Interviewer: A tyrosine on a loop of the target, a PAAR domain-containing protein from Pseudomonas, meets both helices of this 67-residue minibinder.

The target sequence is: MAYAVREGDPTSTGGFVISASGTQLIEERRLARMGDPVWCPACEKVGYIAQGNPTFIDEYVAVATHGHEVQCDCDRGTHTLIASQQSHAADMDAAIEIPPDMATEAKLRAEKMTQARKAG

The starting binder is: EIRRTERELRRAMRMFHLLSREYRRVMRANGGNQHAPEAMRVARAIVEDMRRIALLIKRLRRLRAAQ

Co-folded model of the target and the binder:
Amino acid sequence: MAYAVREGDPTSTGGFVISASGTQLIEERRLARMGDPVWCPACEKVGYIAQGNPTFIDEYVAVATHGHEVQCDCDRGTHTLIASQQSHAADMDAAIEIPPDMATEAKLRAEKMTQARKAG
Amino acid sequence: EIRRTERELRRAMRMFHLLSREYRRVMRANGGNQHAPEAMRVARAIVEDMRRIALLIKRLRRLRAAQ
Repeated sequence: MAYAVREGDPTSTGGFVISASGTQLIEERRLARMGDPVWCPACEKVGYIAQGNPTFIDEYVAVATHGHEVQCDCDRGTHTLIASQQSHAADMDAAIEIPPDMATEAKLRAEKMTQARKAG
Repeated sequence: EIRRTERELRRAMRMFHLLSREYRRVMRANGGNQHAPEAMRVARAIVEDMRRIALLIKRLRRLRAAQ
């Protein structure tokens, strides 16, 4: 089922969505969208959400749903998002890839966050 | 320039809603198979429209900041 992923939701490998950019709250947590930063414990770096559901759009950006992949220094498919709620789902199970321009911005933000965590 | 960019943005946003409806339709027509040629074609159009919307928003911000 294509349940919406939210801020704080885990990855399959022990990470979590650090910050979610969605404009809507589901059960007091903000919807996660493609490009949002995700902690990767395997890399010890911040990655980003690399996919979104084309049937669940929040302000013209696709919402991430259960099973969508994270991009970090690990191979794609190594880490997937786990939705923590089952009350809100996309119309169907589907994935589109983050556009290159958005991926560049997401990667830069993730790199800044990685550096900030090392400094602190 | 600002008014032209605003008009382009509104058109891209309307196109986005039409493509979203079309995606649902073609997915249902193909049994939920996102790899069907029709579904892939509409998905690519959605991705391109999202790119265009993002670029137009960025352009509009630059134009307004220079005013």

What kind of evidence do we have?

Designer: Every structure is modelled, and every verdict on binding is computed from that modelled interface rather than measured.

Interviewer: In the binder's first helix, Arg24 hydrogen-bonds to the backbone of target Thr55 and forms a salt bridge with Asp91. It and binder Met27 both touch target Met92. Briefly: Arg24Ile/Met27Leu and binding?

Designer: The pair is predicted to impair it greatly. Ile24 still touches target Thr55, and Leu27 target Met92, but both polar links vanish. That may contribute, though this candidate cannot separate the mutations.

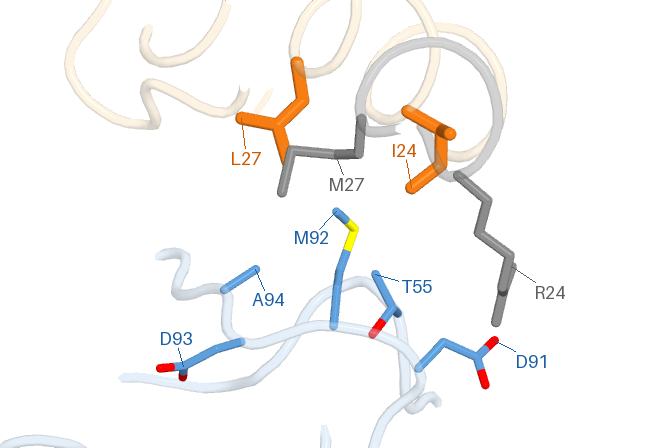
Arg24Ile/Met27Leu near target Thr55, Asp91 and Met92, with old side chains gray, new ones orange and target residues blue. Dashes in these pictures mark polar contacts in a single prediction; the text goes by what most predictions agree on, which may be fewer bonds.

Interviewer: Ala54, in the binder's second helix, has no stable contact with the target. Is Ala54Phe expected to increase affinity?

Designer: Yes, an increase is expected, and this becomes the running best. The ring only grazes target Arg109, but binder Val47 gains target Met102, and binder Met50 gains target Tyr60 and Val61. Both leave target Pro99, and a salt bridge to Asp101 goes. The benefit may come from that repacking.

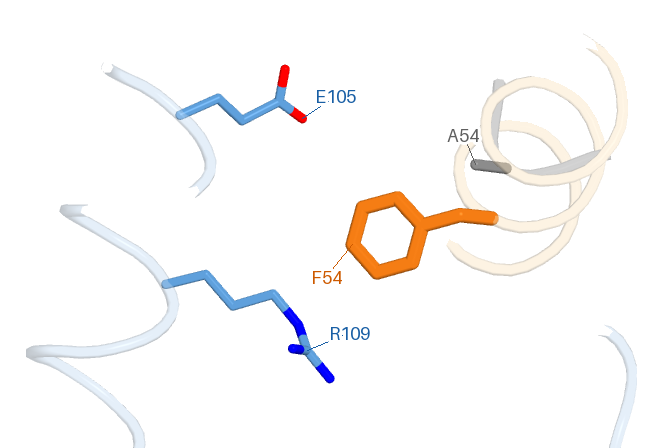
Ala54Phe beside target Glu105 and Arg109.

Interviewer: Tyr23, in the binder's first helix, rests against target Pro54, Thr55 and Ala94. Say whether Tyr23Met raises binding.

Designer: It doesn't; predicted binding falls sharply. Methionine keeps only Pro54 of those partners, suggesting that the broad ring spans these target loops better than a slender chain.

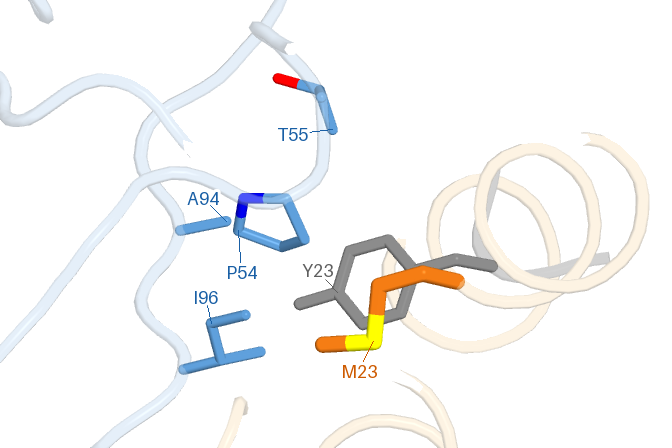
Tyr23Met among target Pro54, Thr55 and Ala94.

Interviewer: Met13Ile/Arg24Asn changes the binder's first helix where Met13 touches target Tyr60 and Arg24 holds target Thr55 and Asp91. Would dropping it mean missing a better binder?

Designer: No, drop it; predicted binding declines steeply. The binder has no reliable modelled placement, so I cannot describe new contacts or assign blame to either mutation.

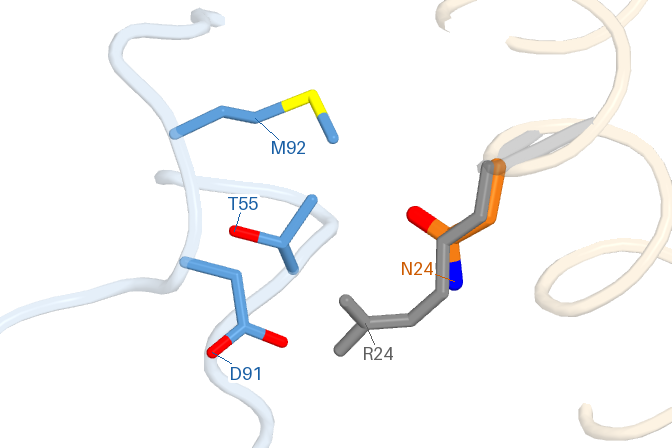
Arg24Asn, overlaid on the earlier design's pose, near target Thr55, Asp91 and Met92.

Interviewer: Binder Met27 lies against target Met92. True or false: the Met27Val candidate binds less tightly than the running best.

Designer: True, far less tightly in the prediction. Valine still touches Met92, while binder Met50 loses target Tyr60 and other contacts appear. A short, branched residue may suit this helical position poorly, but the contacts don't explain so large a loss.

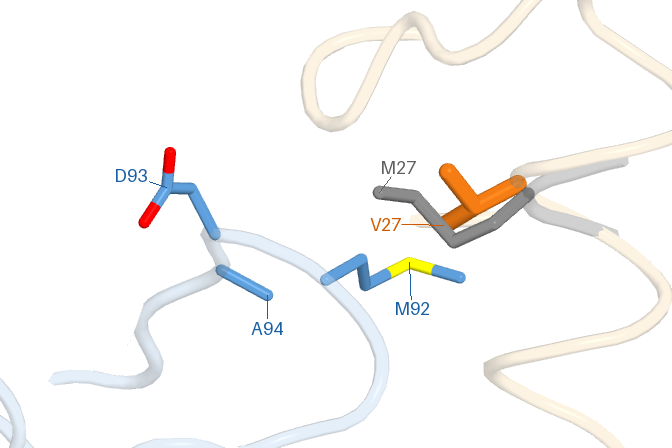
Met27Val beside target Met92, Asp93 and Ala94.

Interviewer: Binder Phe54 just brushes target Arg109. Briefly: Phe54Ser and binding?

Designer: It impairs predicted binding. Serine skims target Met102, and the contact changes that accompanied phenylalanine reverse. That supports the idea that bulk here influences how the second helix sits.

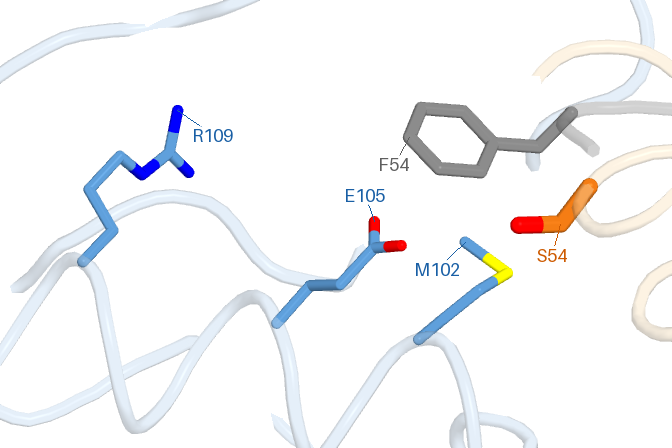
Phe54Ser near target Met102, Glu105 and Arg109.

Interviewer: Binder Tyr23 meets target Pro54, Thr55 and Ala94, while Val47, on the second helix, meets target Ile96 and Met102. Is Tyr23Leu/Val47His expected to increase affinity?

Designer: No; a large decrease is expected, with no dependable bound arrangement. Losing the ring could hurt, as could putting polar histidine against a hydrophobic patch, but their effects aren't separable.

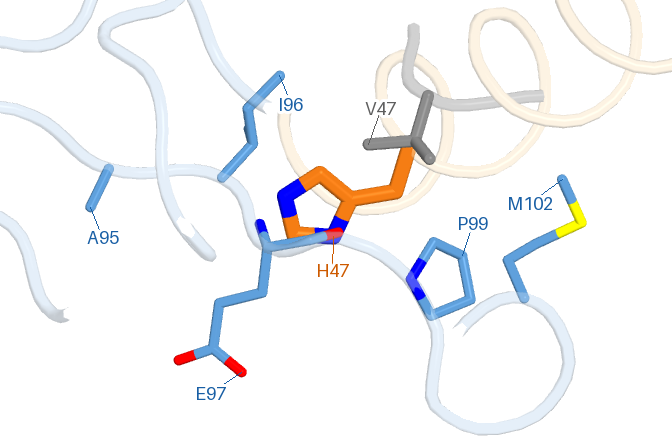
Val47His near target Ile96, Pro99 and Met102.

Interviewer: Phe16, on the binder's first helix, leans on target Ile57 and Tyr60. Say whether Phe16Met raises binding.

Designer: It doesn't; predicted binding is about flat, so Phe16 stays. Methionine reaches both partners, and although other contacts shuffle, a flexible hydrophobic chain seems an adequate substitute.

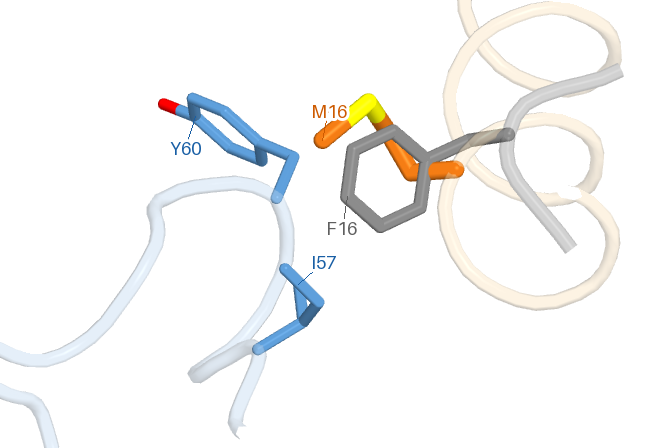
Phe16Met beside target Ile57 and Tyr60.

Interviewer: Arg24Leu replaces only the binder arginine linked to target Thr55 and Asp91. If I leave it off the panel, do I miss a better binder?

Designer: No, modelled binding declines. Leucine touches Thr55 but supplies neither the hydrogen bond nor the salt bridge, and apparently nothing compensates.

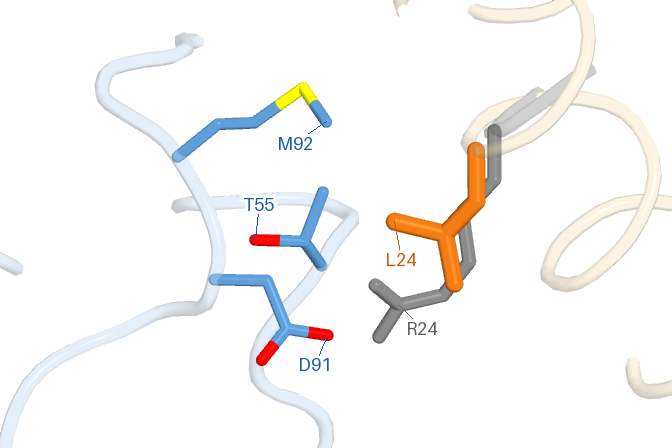
Arg24Leu near target Thr55, Asp91 and Met92.

Interviewer: His17, on the binder's first helix, lies against target Tyr60 and hydrogen-bonds to it. True or false: His17Trp binds less tightly than the running best.

Designer: True, as predicted here. Tryptophan keeps the contact but loses the hydrogen bond, which extra ring surface probably cannot replace.

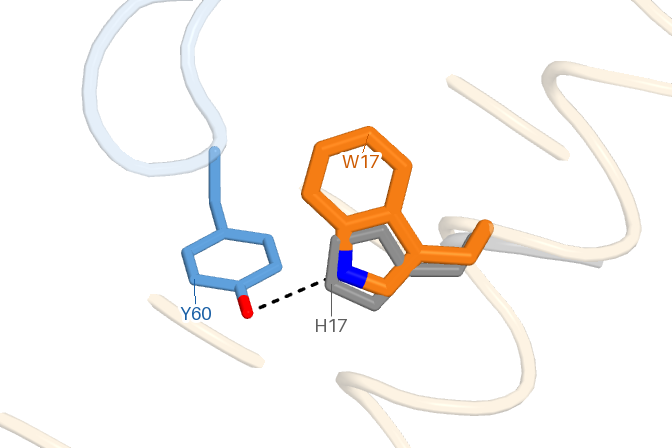
His17Trp beside target Tyr60.

Interviewer: Back to binder Phe16, against target Ile57 and Tyr60. Briefly: Phe16Trp and binding?

Designer: It is predicted to impair it. Tryptophan keeps target Ile57 and reaches Ala62 and Ile96, but the binder shifts, and both this residue and binder His17 lose Tyr60. The larger ring probably doesn't fit the original arrangement.

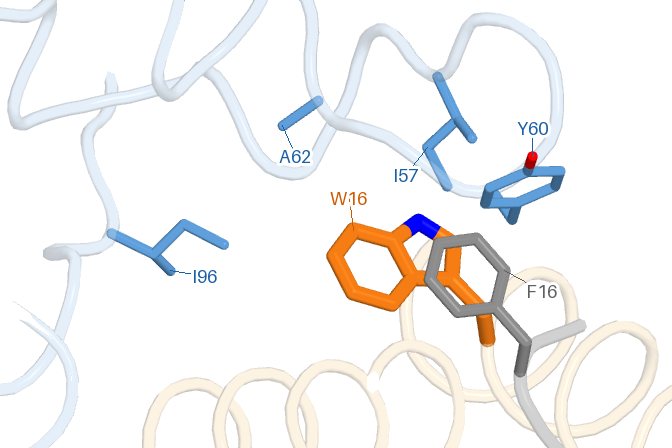
Phe16Trp among target Ile57, Tyr60, Ala62 and Ile96.

Interviewer: Tyr23Arg replaces the binder ring that spans target Pro54, Thr55 and Ala94. Is it expected to increase affinity?

Designer: No; a large decrease is expected. The modelled complex is too uncertain to read contacts from, but a flexible, charged chain is plausibly a poor match for this largely nonpolar spot.

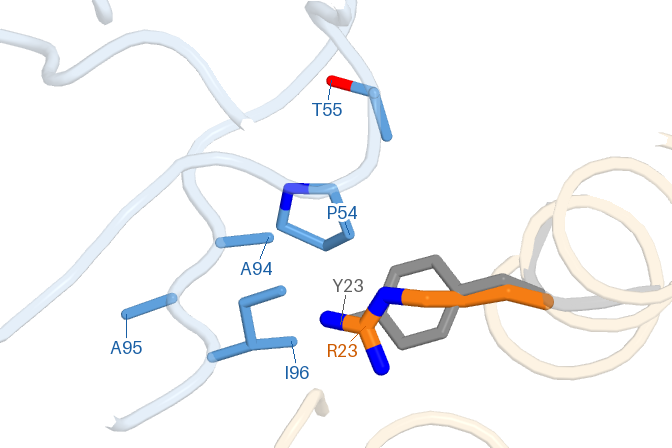
Tyr23Arg, overlaid on the earlier design's pose, near target Pro54, Thr55 and Ala94.

Interviewer: Binder His17 has that hydrogen bond to target Tyr60. Say whether His17Phe raises binding.

Designer: It doesn't; it lowers computed binding. Phenylalanine cannot make the bond and holds no lasting target contact. Together with tryptophan, it suggests that an aromatic ring alone is insufficient here.

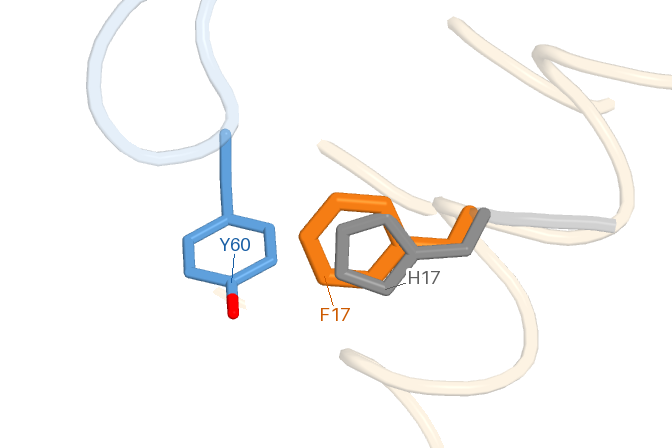
His17Phe beside target Tyr60.

Interviewer: On the binder's first helix, Ser20 has no regular partner, while Arg24 engages target Thr55 and Asp91. Would dropping Ser20Val/Arg24Glu mean missing a better binder?

Designer: Yes, keep it; it is predicted to bind better and becomes the running best. Val20 meets target Ile57, and binder Ile46 gains target Ile96. Glu24 loses arginine's links and puts a negative charge near the likewise negative Asp91. Added hydrophobic packing may outweigh that cost, but neither mutation is assessed alone.

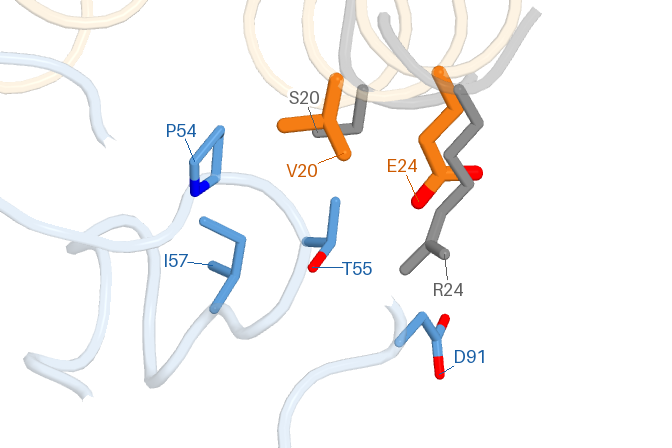
Ser20Val/Arg24Glu near target Thr55, Ile57 and Asp91.

Interviewer: The binder's own Ile57, on its second helix, makes no consistent target contact. True or false: Ile57Lys binds less tightly than the running best.

Designer: False; it is predicted to bind more tightly and is carried forward. Lysine only brushes target Glu59 and Tyr60, though its positive charge may suit that glutamate. Elsewhere, binder Val47 and Met50 regain target Pro99 while binder Val20 loses target Ile57, among other changes, so the cause is uncertain.

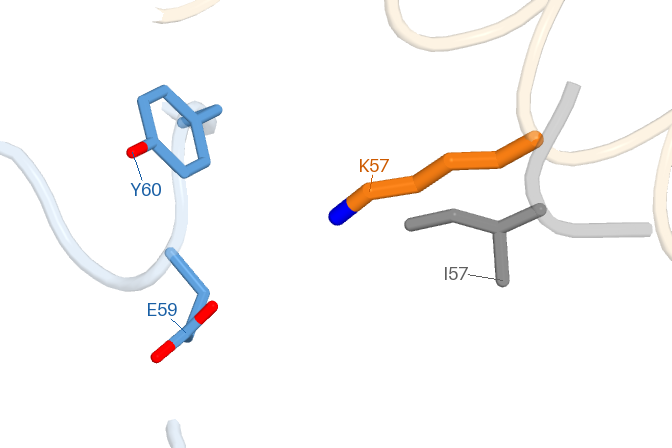
Binder Ile57Lys near target Glu59 and Tyr60.

Interviewer: Binder Met13 and Ile53 touch target Tyr60 from different helices. Briefly: Met13Gly/Ile53Lys and binding?

Designer: The pair severely impairs predicted binding. Lys53 keeps contact with Tyr60 and adds a hydrogen bond to its backbone, but Gly13 hardly reaches it. Glycine removes hydrophobic cover and tends to loosen helices, which may matter, although lysine could share the blame.

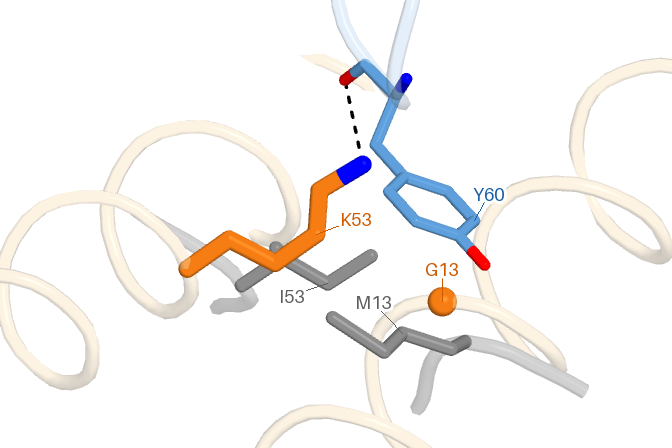
Met13Gly/Ile53Lys around target Tyr60.

Interviewer: Binder His17 engages target Tyr60, and binder Tyr23 covers target Pro54, Thr55 and Ala94. Is His17Arg/Tyr23Ile expected to increase affinity?

Designer: No; a decrease is expected. Arginine hydrogen-bonds to Tyr60 without nestling against it, and isoleucine retains only Pro54. Thinner packing at either position could be responsible.

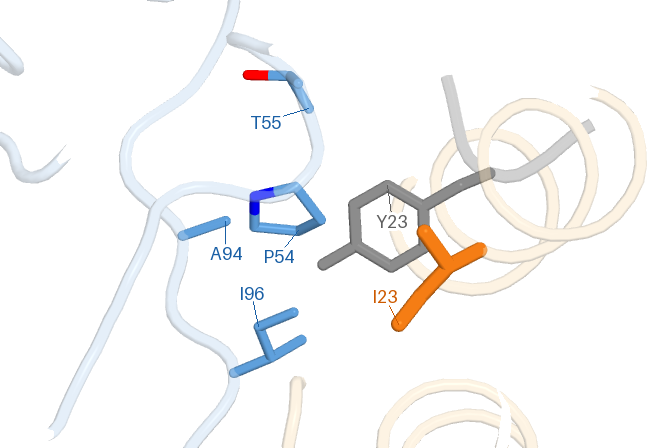
Tyr23Ile among target Pro54, Thr55 and Ala94.

Interviewer: Gln34, in the binder's loop, hydrogen-bonds to the backbone of target Ala95. Say whether Gln34Glu raises binding.

Designer: It doesn't; modelled binding is roughly unchanged, and Gln34 stays. Glutamate has a similar shape and also bonds to that backbone, so the added charge seems to matter little.

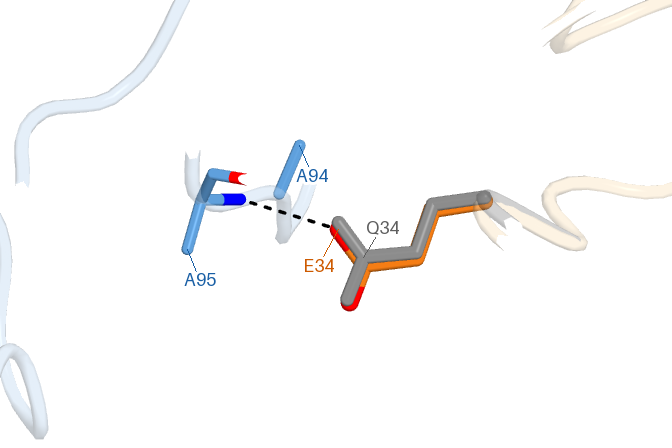
Gln34Glu beside target Ala94 and Ala95.

Interviewer: Binder Met13 rests on target Tyr60, and Ile46, on the second helix, lightly touches target Pro54 and Ile96. Would I miss a better binder by dropping Met13Tyr/Ile46Arg?

Designer: No; predicted binding is far weaker, and no trustworthy arrangement emerges. Crowding at Tyr60 or a charge beside nonpolar residues might explain it, but both are conjecture.

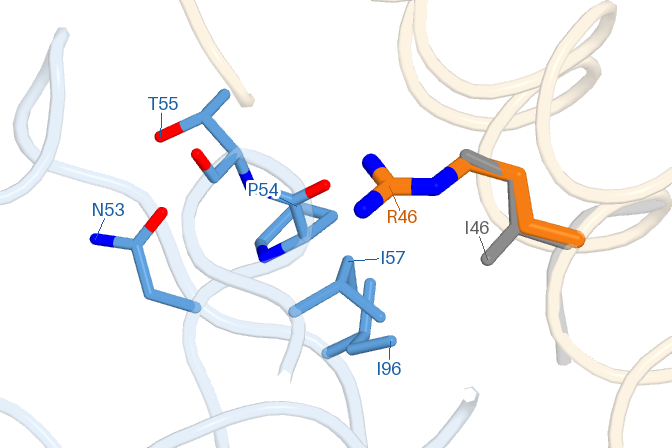
Ile46Arg, overlaid on the earlier design's pose, near target Pro54, Ile57 and Ile96.

Interviewer: Which candidate ranks highest overall?

Designer: The one carrying Ser20Val/Arg24Glu/Ala54Phe/Ile57Lys, predicted to bind far better than the start. Its sequence is: EIRRTERELRRAMRMFHLLVREYERVMRANGGNQHAPEAMRVARAIVEDMRRIFLLKKRLRRLRAAQ

Its interface is modelled with confidence. Here binder Phe54 lies against Asp101, Met102 and Glu105 on a target helix, while binder Arg51 and Lys58 form salt bridges with Asp101 and Glu105, respectively.

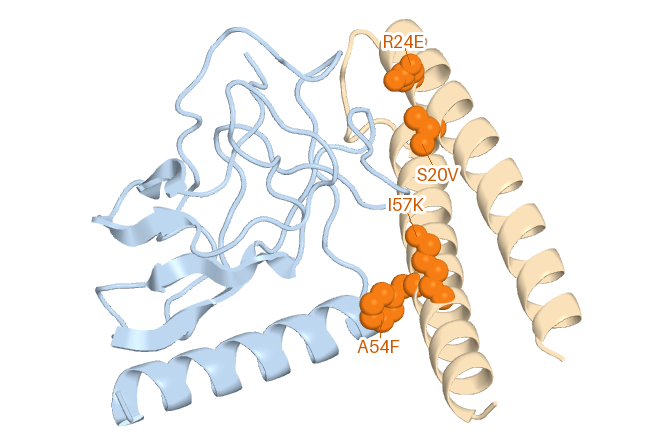
The whole final complex, with the target pale blue, the binder pale orange and side chains that differ from the start as orange spheres.

Interviewer: So what does this target want from a binder?

Designer: The predictions favor surrounding target Tyr60 with hydrophobic side chains at binder positions 13, 16 and 53, plus a hydrogen-bonding histidine at 17. Phenylalanine and methionine both serve at 16, while the evidence for 13 and 53 comes only from paired mutations. They strongly favor tyrosine at 23, spanning target Pro54, Thr55 and Ala94, and methionine at 27 against target Met92.

On the second helix, they favor phenylalanine at 54 and lysine at 57, with nonpolar Val47 and Met50 retained around target Pro99. Binder Val20 and Glu24 are supported only as a pair, and loop position 34 accepts glutamine or glutamate. The predictions argue against giving up the ring at 23, enlarging 16 to tryptophan, putting phenylalanine or tryptophan at 17, using leucine at 24, or shrinking 27 or 54.